Side-chain recognition between a nanobody and nicotinate-nucleotide adenylyltransferase

The target was nicotinate-nucleotide adenylyltransferase from Flavobacteriaceae.

Target sequence: MKTYVIGLLFLGFTNLMIAQNDLAVLSTPNPTVYSKTTKSVKNLDYLSTVSKLDISKKVLKLQDIVAHYNIKTHKVYNPKSSTTYTVNFKEGENSLSAIYDKNGNLLKCHEQYQNIKLPYVLSSEVIKANPGYSLNEVYCNIEYTKDHETDIKYRVVLKNGKKTKTVILDL

Starting nanobody, numbered sequentially rather than by an antibody scheme: QVQLVESGGGLVQAEGSLRLSCLVSGDVSPGLAMGWYRQAPGKQREFVARINYNGATQYADSVRGRFTISKDNSKKTLYLQMGSLQPEDTAVYYCRLMHLGNYWGQGTQVTVSS

Computed backbone of the complex, before any changes:
Amino acid sequence: MKTYVIGLLFLGFTNLMIAQNDLAVLSTPNPTVYSKTTKSVKNLDYLSTVSKLDISKKVLKLQDIVAHYNIKTHKVYNPKSSTTYTVNFKEGENSLSAIYDKNGNLLKCHEQYQNIKLPYVLSSEVIKANPGYSLNEVYCNIEYTKDHETDIKYRVVLKNGKKTKTVILDL
Amino acid sequence: QVQLVESGGGLVQAEGSLRLSCLVSGDVSPGLAMGWYRQAPGKQREFVARINYNGATQYADSVRGRFTISKDNSKKTLYLQMGSLQPEDTAVYYCRLMHLGNYWGQGTQVTVSS
């Protein structure tokens, strides 16, 4: 397995042009190997929010990896610093950017998914509100911030023959 | 028309309990996400708890372990079981229905005396 270090710059209101210098790129771990670890119970508020969204089995495994990630194994880890640690996870078209404190508490997580299946209760409401349209493509964005309401949005692309439109669903 | 009607608020002594209810009426799926929010005098409205369409829950830190959100889809009713109430929990509590629109109830007053 090869390990690559990728600098990831997020453009935001606070000018995240330079993320923490502790950016780490991990080869996506084999999910089966992760299921065999003696994980501590961490970040339960995150997991209780996102794990039941039923996005996909692959996404669920990534979210579990994020919740239990051990930042203390990185070369840049410094227990005497009060800095935060940004870790990026990617599998195919799924990406997660997680920020941890020195104790492994998840402070923030930005998640982006595409080509996902919309849960039936949501798809039935979307179709009812948009007669003549059918679902074309579905994206999901999750913005988790510790101690704040999690922002969960589906972006649903609909089509009706040659016409397209986009519907945003706040969860 | 979709309407949300809260009930179950009132005056309670510290360490007491209350259960809030929010009845949803109108042509809308009972499985949609719902939540509770509260606003104390002179403060901005704050998040309390949310339950998603598949039962996933989230709580504000200030209420975790003391409050329980639940939903009965067959009755189109959202609940908030509030235990170990403290004076800091005094607020107007609002029910919210999410997704294709933002629907709010008119609120129910909860007052916790010391």

Every structure and binding outcome described here was computed, and none was measured.

1. The first candidate changed the binder's serine 29 to phenylalanine in CDR1 and histidine 99 to leucine in CDR3. Ser29 had touched target Glu125 and hydrogen-bonded to it through the backbone, while His99 had met target Leu122 and shared a backbone hydrogen bond with Asp170. For this pair, the model expected binding to hold, and the starting sequence remained the working design. Phe29 found no steady partner, Leu99 settled against target Glu125 and Leu169, and binder Tyr53 lost its hydrogen bonds. Gains and losses may have cancelled.

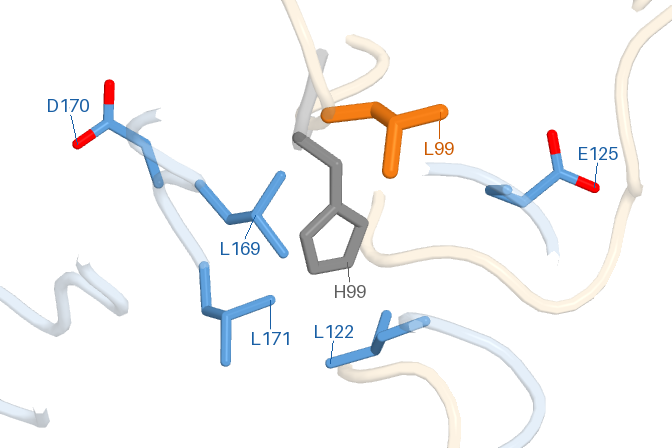
Histidine 99 to leucine, with the old side chain gray, the new one orange, and target residues including Leu122, Glu125 and Leu169 blue. Here and below, any dashes link polar atoms that lie close in one sampled model; the discussion ignores those that don't recur across predictions.

2. Leucine 32 to tryptophan in CDR1 came with tyrosine 53 to glutamine in CDR2. Leu32 had rested on target Glu125. Tyr53 had sat among target Leu53, Pro119, Val121, Leu122 and Leu171, hydrogen-bonding to Tyr154 and the Leu53 backbone. The prediction was for looser binding than the working design, and the edits were dropped. No reliable pose emerged. Glutamine probably filled the nonpolar pocket less well than an aromatic ring, although the bulky tryptophan could also have contributed.

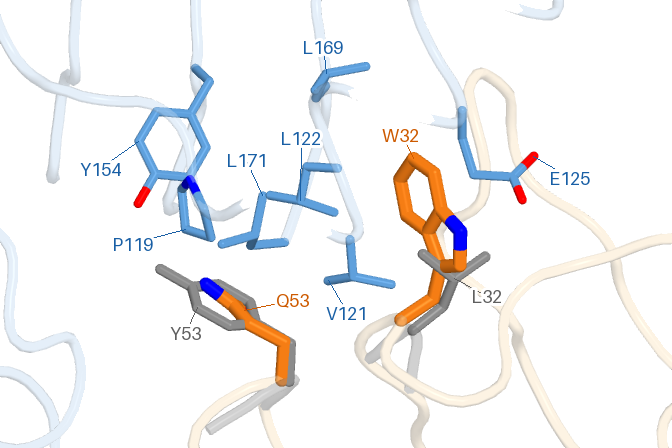
Tyrosine 53 to glutamine and leucine 32 to tryptophan, with target Pro119, Val121, Leu122, Glu125 and Tyr154.

3. The same binder positions were edited again, leucine 32 to tyrosine beside target Glu125 and tyrosine 53 to threonine in the nonpolar pocket. With these edits, the model suggested, the binder might well bind far less avidly, and neither was kept. The complex could not be modelled with confidence. Threonine retains a hydroxyl but lacks the reach and surface of tyrosine, so an underfilled pocket was again plausible, though inseparable from the change at position 32.

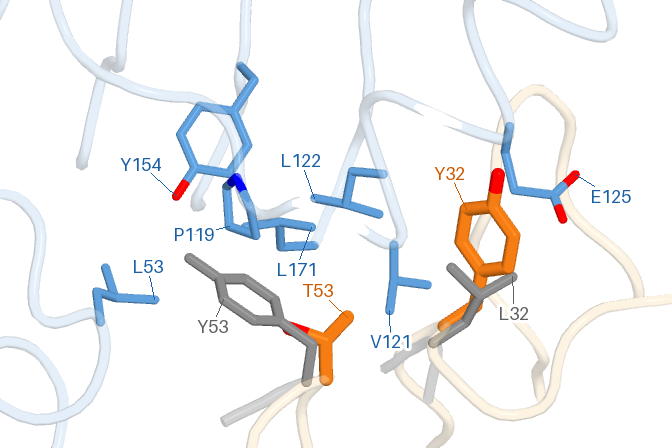
Tyrosine 53 to threonine and leucine 32 to tyrosine, with target Leu53, Pro119, Glu125 and Tyr154.

4. This candidate paired glutamine 58 to threonine in CDR2 with histidine 99 to phenylalanine. Gln58 had lain against target Thr49, Glu149 and Thr150, hydrogen-bonding to the loop at His148 and Thr150; His99 had contacted target Leu122 and Asp170. The edits were predicted to leave the binder about equally potent at binding, so the working design stood. Thr58 made no lasting contact, whereas Phe99 reached target Glu125, Val126 and Leu169. New nonpolar packing may have offset the lost polar contacts.

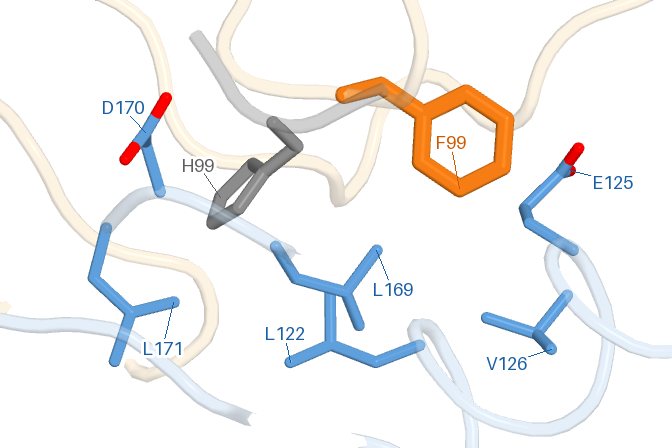
Histidine 99 to phenylalanine, with target Leu122, Glu125, Val126 and Leu169.

5. Leucine 32 to serine was combined with leucine 100 to phenylalanine in CDR3. Both leucines had touched target Glu125, and Leu100 had also met target Leu169. For this combination, the model expected binding to fall, and it was set aside. The pose was too uncertain for contacts to explain the result or assign it to either edit.

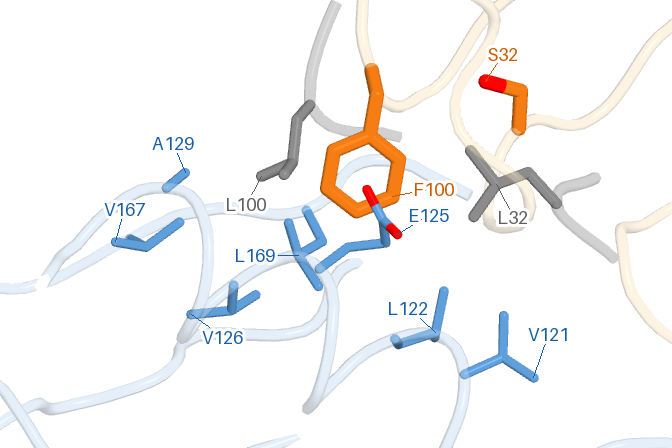
Leucine 100 to phenylalanine and leucine 32 to serine, with target Val121, Glu125, Val126 and Leu169.

6. Aspartate 27 to glutamate in CDR1 accompanied arginine 50 to leucine in CDR2. Asp27 had formed a salt bridge with target Lys128. Arg50 had formed one with target Glu149 and hydrogen-bonded to the backbone of Thr150 and Leu171. Binding was computed as likely weaker than that of the working design, which was retained. No dependable pose was obtained. Glutamate preserved the charge at position 27, whereas leucine could replace none of arginine's polar interactions, making position 50 the likelier cause.

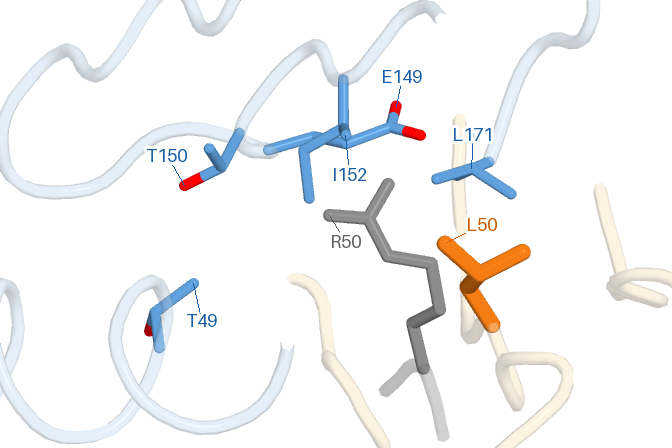
Arginine 50 to leucine, with target Glu149, Thr150 and Leu171.

7. Arginine 50 to glutamine was tried with leucine 100 to isoleucine. The arginine had paired with target Glu149, and the leucine had leaned on target Glu125 and Leu169. With these edits, the binder was predicted to bind far less avidly, and both were discarded. Its placement on the target was unresolved. Glutamine can donate hydrogen bonds but is neutral, which suggested that position 50 needed a positive charge, though isoleucine's different branching might also have mattered.

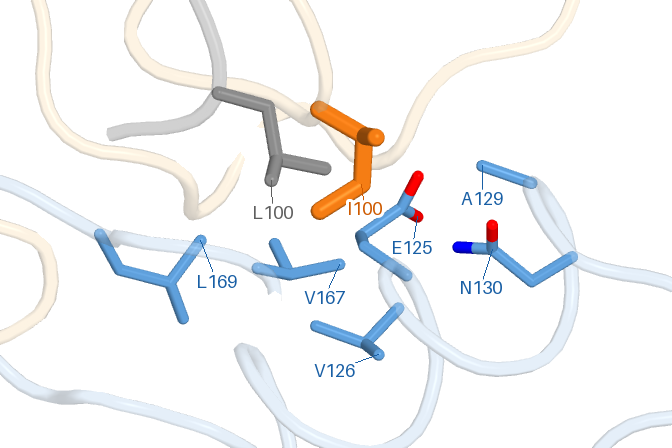
Leucine 100 to isoleucine, with target Glu125, Val126, Val167 and Leu169.

8. The next edits were arginine 50 to lysine, facing target Glu149, and leucine 100 to phenylalanine, facing target Glu125 and Leu169. The model indicated that they might render the binder more potent at binding, and this candidate became the working design. Lys50 preserved the salt bridge and the hydrogen bonds to the target backbone. Phe100 kept leucine's partners and added target Val126, Ala129 and Val167, spanning a helix and a strand. Fuller coverage of that nonpolar patch plausibly outweighed hydrogen bonds lost by binder Tyr53 and Gln58. Yet Phe100 had also appeared in candidate 5, so it could not take sole credit.

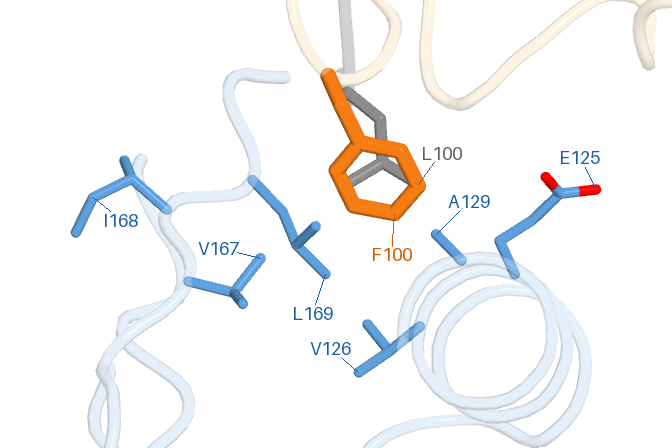
Leucine 100 to phenylalanine, with target Glu125, Val126, Ala129, Val167 and Leu169.

9. Histidine 99 to leucine was now tested alone. In the working design, His99 only grazed target Glu125. For this edit, the model expected binding to rise, and it was carried forward. Leu99 packed against target Glu125, binder Leu32 reached target Val121, and binder Asp27 gained a backbone hydrogen bond to target Lys128. Binder Tyr53 also recovered its bond to the backbone of target Leu53. Leucine may have fitted the hydrocarbon part of the glutamate better than histidine did. In candidate 1, the accompanying edit or the different background could have hidden this benefit.

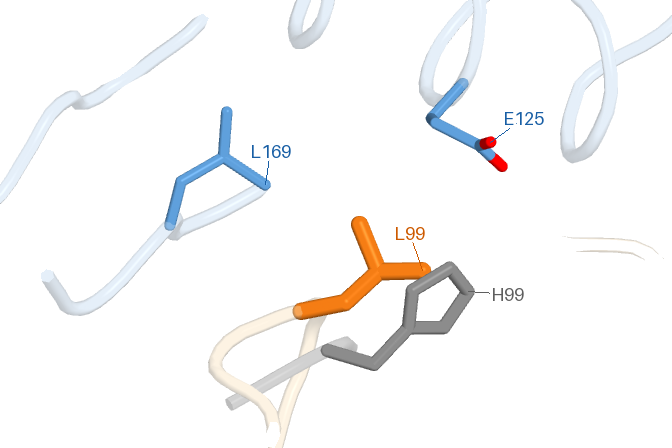
Histidine 99 to leucine, with target Glu125 and Leu169.

10. Leucine 32 to serine was joined by methionine 98 to arginine in CDR3. Leu32 had touched target Val121 and Glu125, and Met98 had rested on target Leu171. The prediction was for tighter binding, and both edits entered the working design. Arg98 kept the contact with target Leu171, hydrogen-bonded to its backbone, and formed salt bridges with Glu149 and Asp170. Ser32 had no stable partner and binder Asp27 let go of target Lys128, while binder Pro30 met target Val121. Added positive charge beside an acidic patch was the most plausible explanation, although neither edit was isolated.

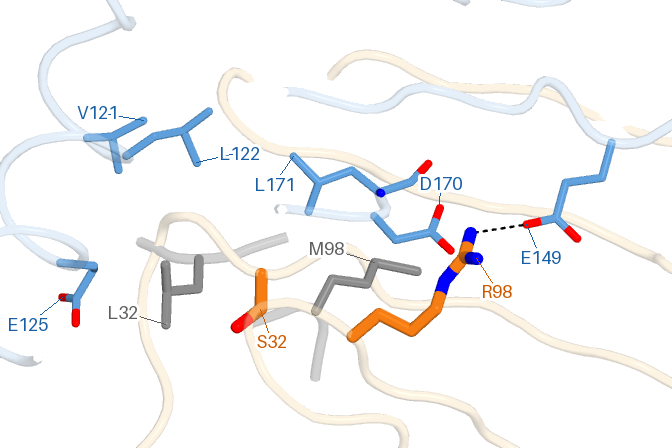
Methionine 98 to arginine and leucine 32 to serine, with target Val121, Glu125, Glu149, Asp170 and Leu171.

11. Asparagine 54 to serine and glutamine 58 to arginine both altered CDR2. Asn54 had touched target Lys52 and hydrogen-bonded to its backbone. Gln58, its hydrogen bonds by now restored, had engaged target Thr49 and the loop from His148 to Thr150. With this pair, the modelled binder might well bind far less avidly, and the working design stayed unchanged. Arg58 formed a salt bridge with target Asp45, but Ser54 disengaged, and binder Tyr53 lost its packing against target Leu53 and its contacts with Tyr154. Loosening around the tyrosine pocket may have cost more than the new charge pairing returned.

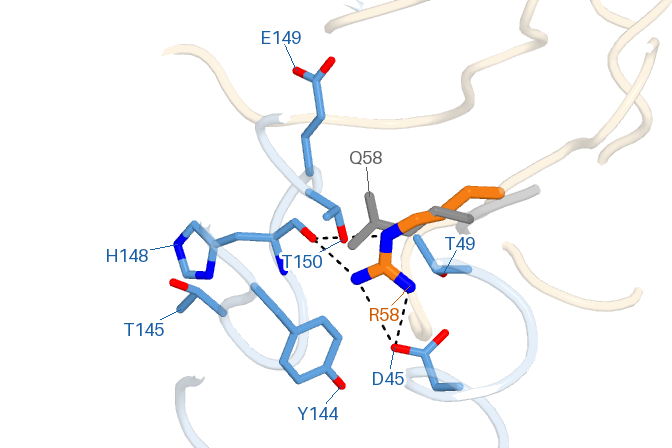
Glutamine 58 to arginine, with target Asp45, Thr49, Tyr144, His148 and Thr150.

12. Threonine 57 to valine replaced a hydroxyl with a methyl group in CDR2. Thr57 had made backbone hydrogen bonds with Ser48 and Thr49 on a target helix. The edit was predicted to leave binding potency about the same and was not adopted. Val57 retained the backbone-to-backbone bonds, though another bond to target Thr49 disappeared. An interaction carried by the main chain probably had little need of the hydroxyl.

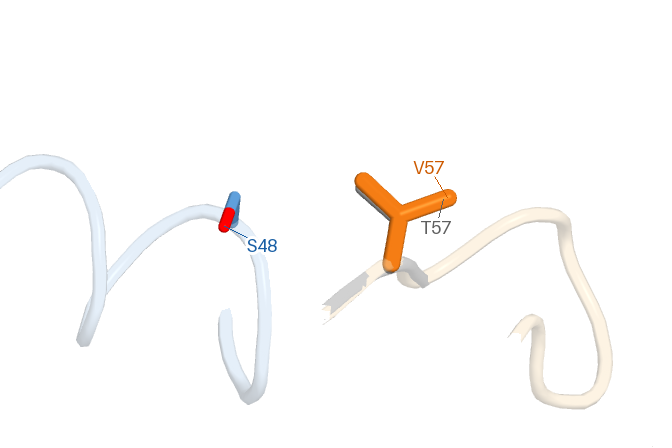
Threonine 57 to valine, with target Ser48.

13. Glutamine 58 to asparagine shortened the side chain that lay against target Thr49, Glu149 and Thr150. For this edit, the model expected binding to hold, and glutamine stayed. Asn58 preserved that packing and the bonds to the backbone of target His148 and Thr150, but lost the additional bond to Thr150. Elsewhere, binder Phe47 reached target His148, and binder Asp61 lost a salt bridge with target Lys146. The shorter amide apparently did much the same job.

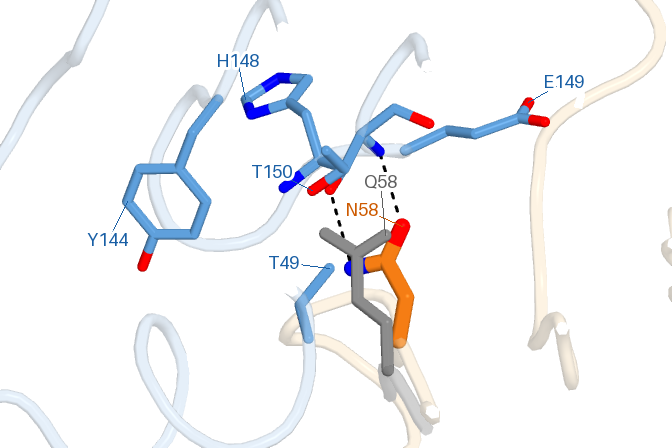
Glutamine 58 to asparagine, with target Thr49, His148, Glu149 and Thr150.

14. Threonine 57 to isoleucine placed a larger nonpolar group where the binder backbone met target Ser48 and Thr49. Binding was computed as likely on par with the working design, which kept its threonine. Ile57 remained hydrogen-bonded to target Ser48 but not to Thr49. As with valine, the identity of the side chain seemed to matter little, although all the residues tried here were beta-branched.

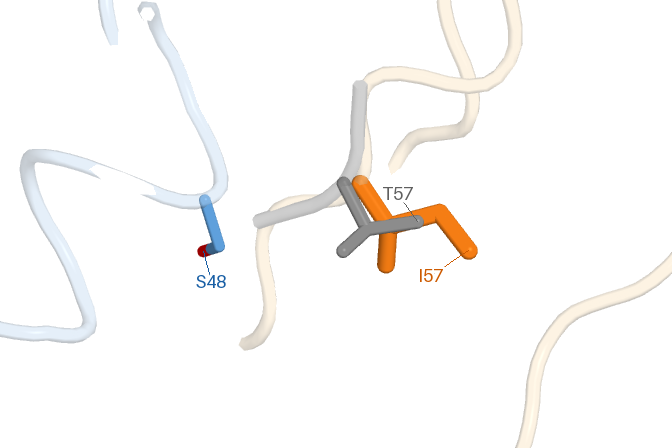
Threonine 57 to isoleucine, with target Ser48.

15. Glycine 55 to alanine added a methyl group at a CDR2 position that only brushed target Lys52. With this edit, the binder was expected to bind much as before, and glycine was retained. Ala55 was just as peripheral. Binder Leu99 gained a backbone hydrogen bond with target Asp170, while binder Thr57 lost one to target Thr49. The methyl probably had too little target surface within reach to matter.

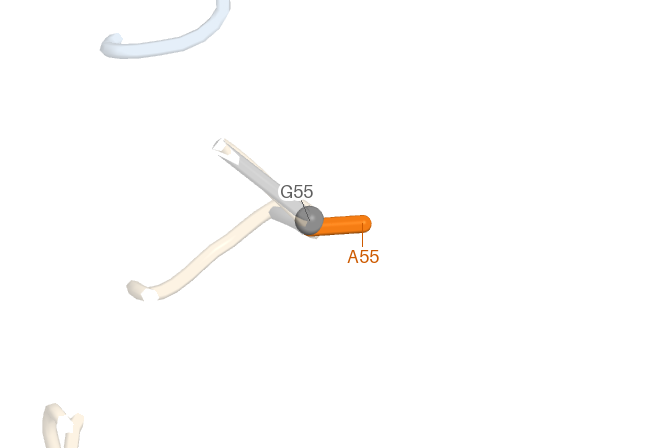
Glycine 55 to alanine, with no target residue close enough to be drawn.

The best design overall was candidate 10, which had a confidently modelled interface and was predicted to bind far better than the start. It carried leucine 32 to serine, arginine 50 to lysine, methionine 98 to arginine, histidine 99 to leucine and leucine 100 to phenylalanine.

Final sequence: QVQLVESGGGLVQAEGSLRLSCLVSGDVSPGSAMGWYRQAPGKQREFVAKINYNGATQYADSVRGRFTISKDNSKKTLYLQMGSLQPEDTAVYYCRLRLFGNYWGQGTQVTVSS

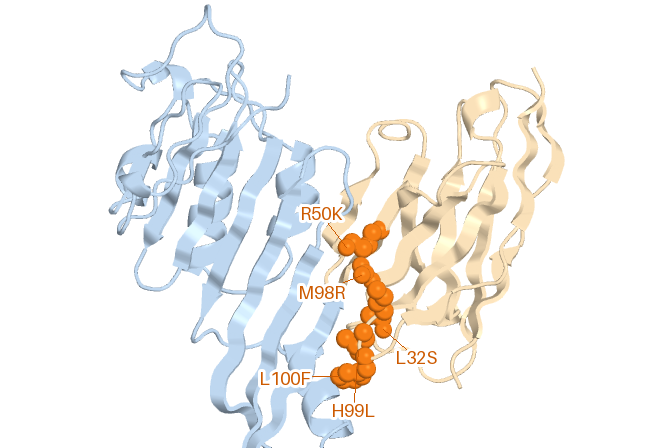
The final complex, with the target pale blue, the binder pale orange and the side chains that differ from the start as orange spheres.

The predictions favored a binder that met the target's acidic patch with positive charge and its nonpolar surfaces with aromatic rings. Binder Lys50 and Arg98 converged on target Glu149, with Arg98 also reaching Asp170, and the binder's framework residues Tyr37 and Phe47 lay against the same glutamate. Binder Tyr53 filled the pocket around target Pro119, Val121 and Leu122 while hydrogen-bonding to Tyr154, and binder Asn54 held the nearby target loop at Lys52. In CDR3, the favored combination placed Leu99 against target Glu125 and Phe100 across target Val126, Ala129, Val167 and Leu169.

The predictions disfavored candidates with a neutral residue at binder position 50, a smaller polar residue at 53, or Ser54 together with Arg58, although all of these came from paired edits. Conservative changes at binder positions 55, 57 and 58 were tolerated without gain. Context also mattered: Ser32 and Phe100 together lowered predicted binding in the starting background, yet both belonged to the best design alongside Lys50, Arg98 and Leu99.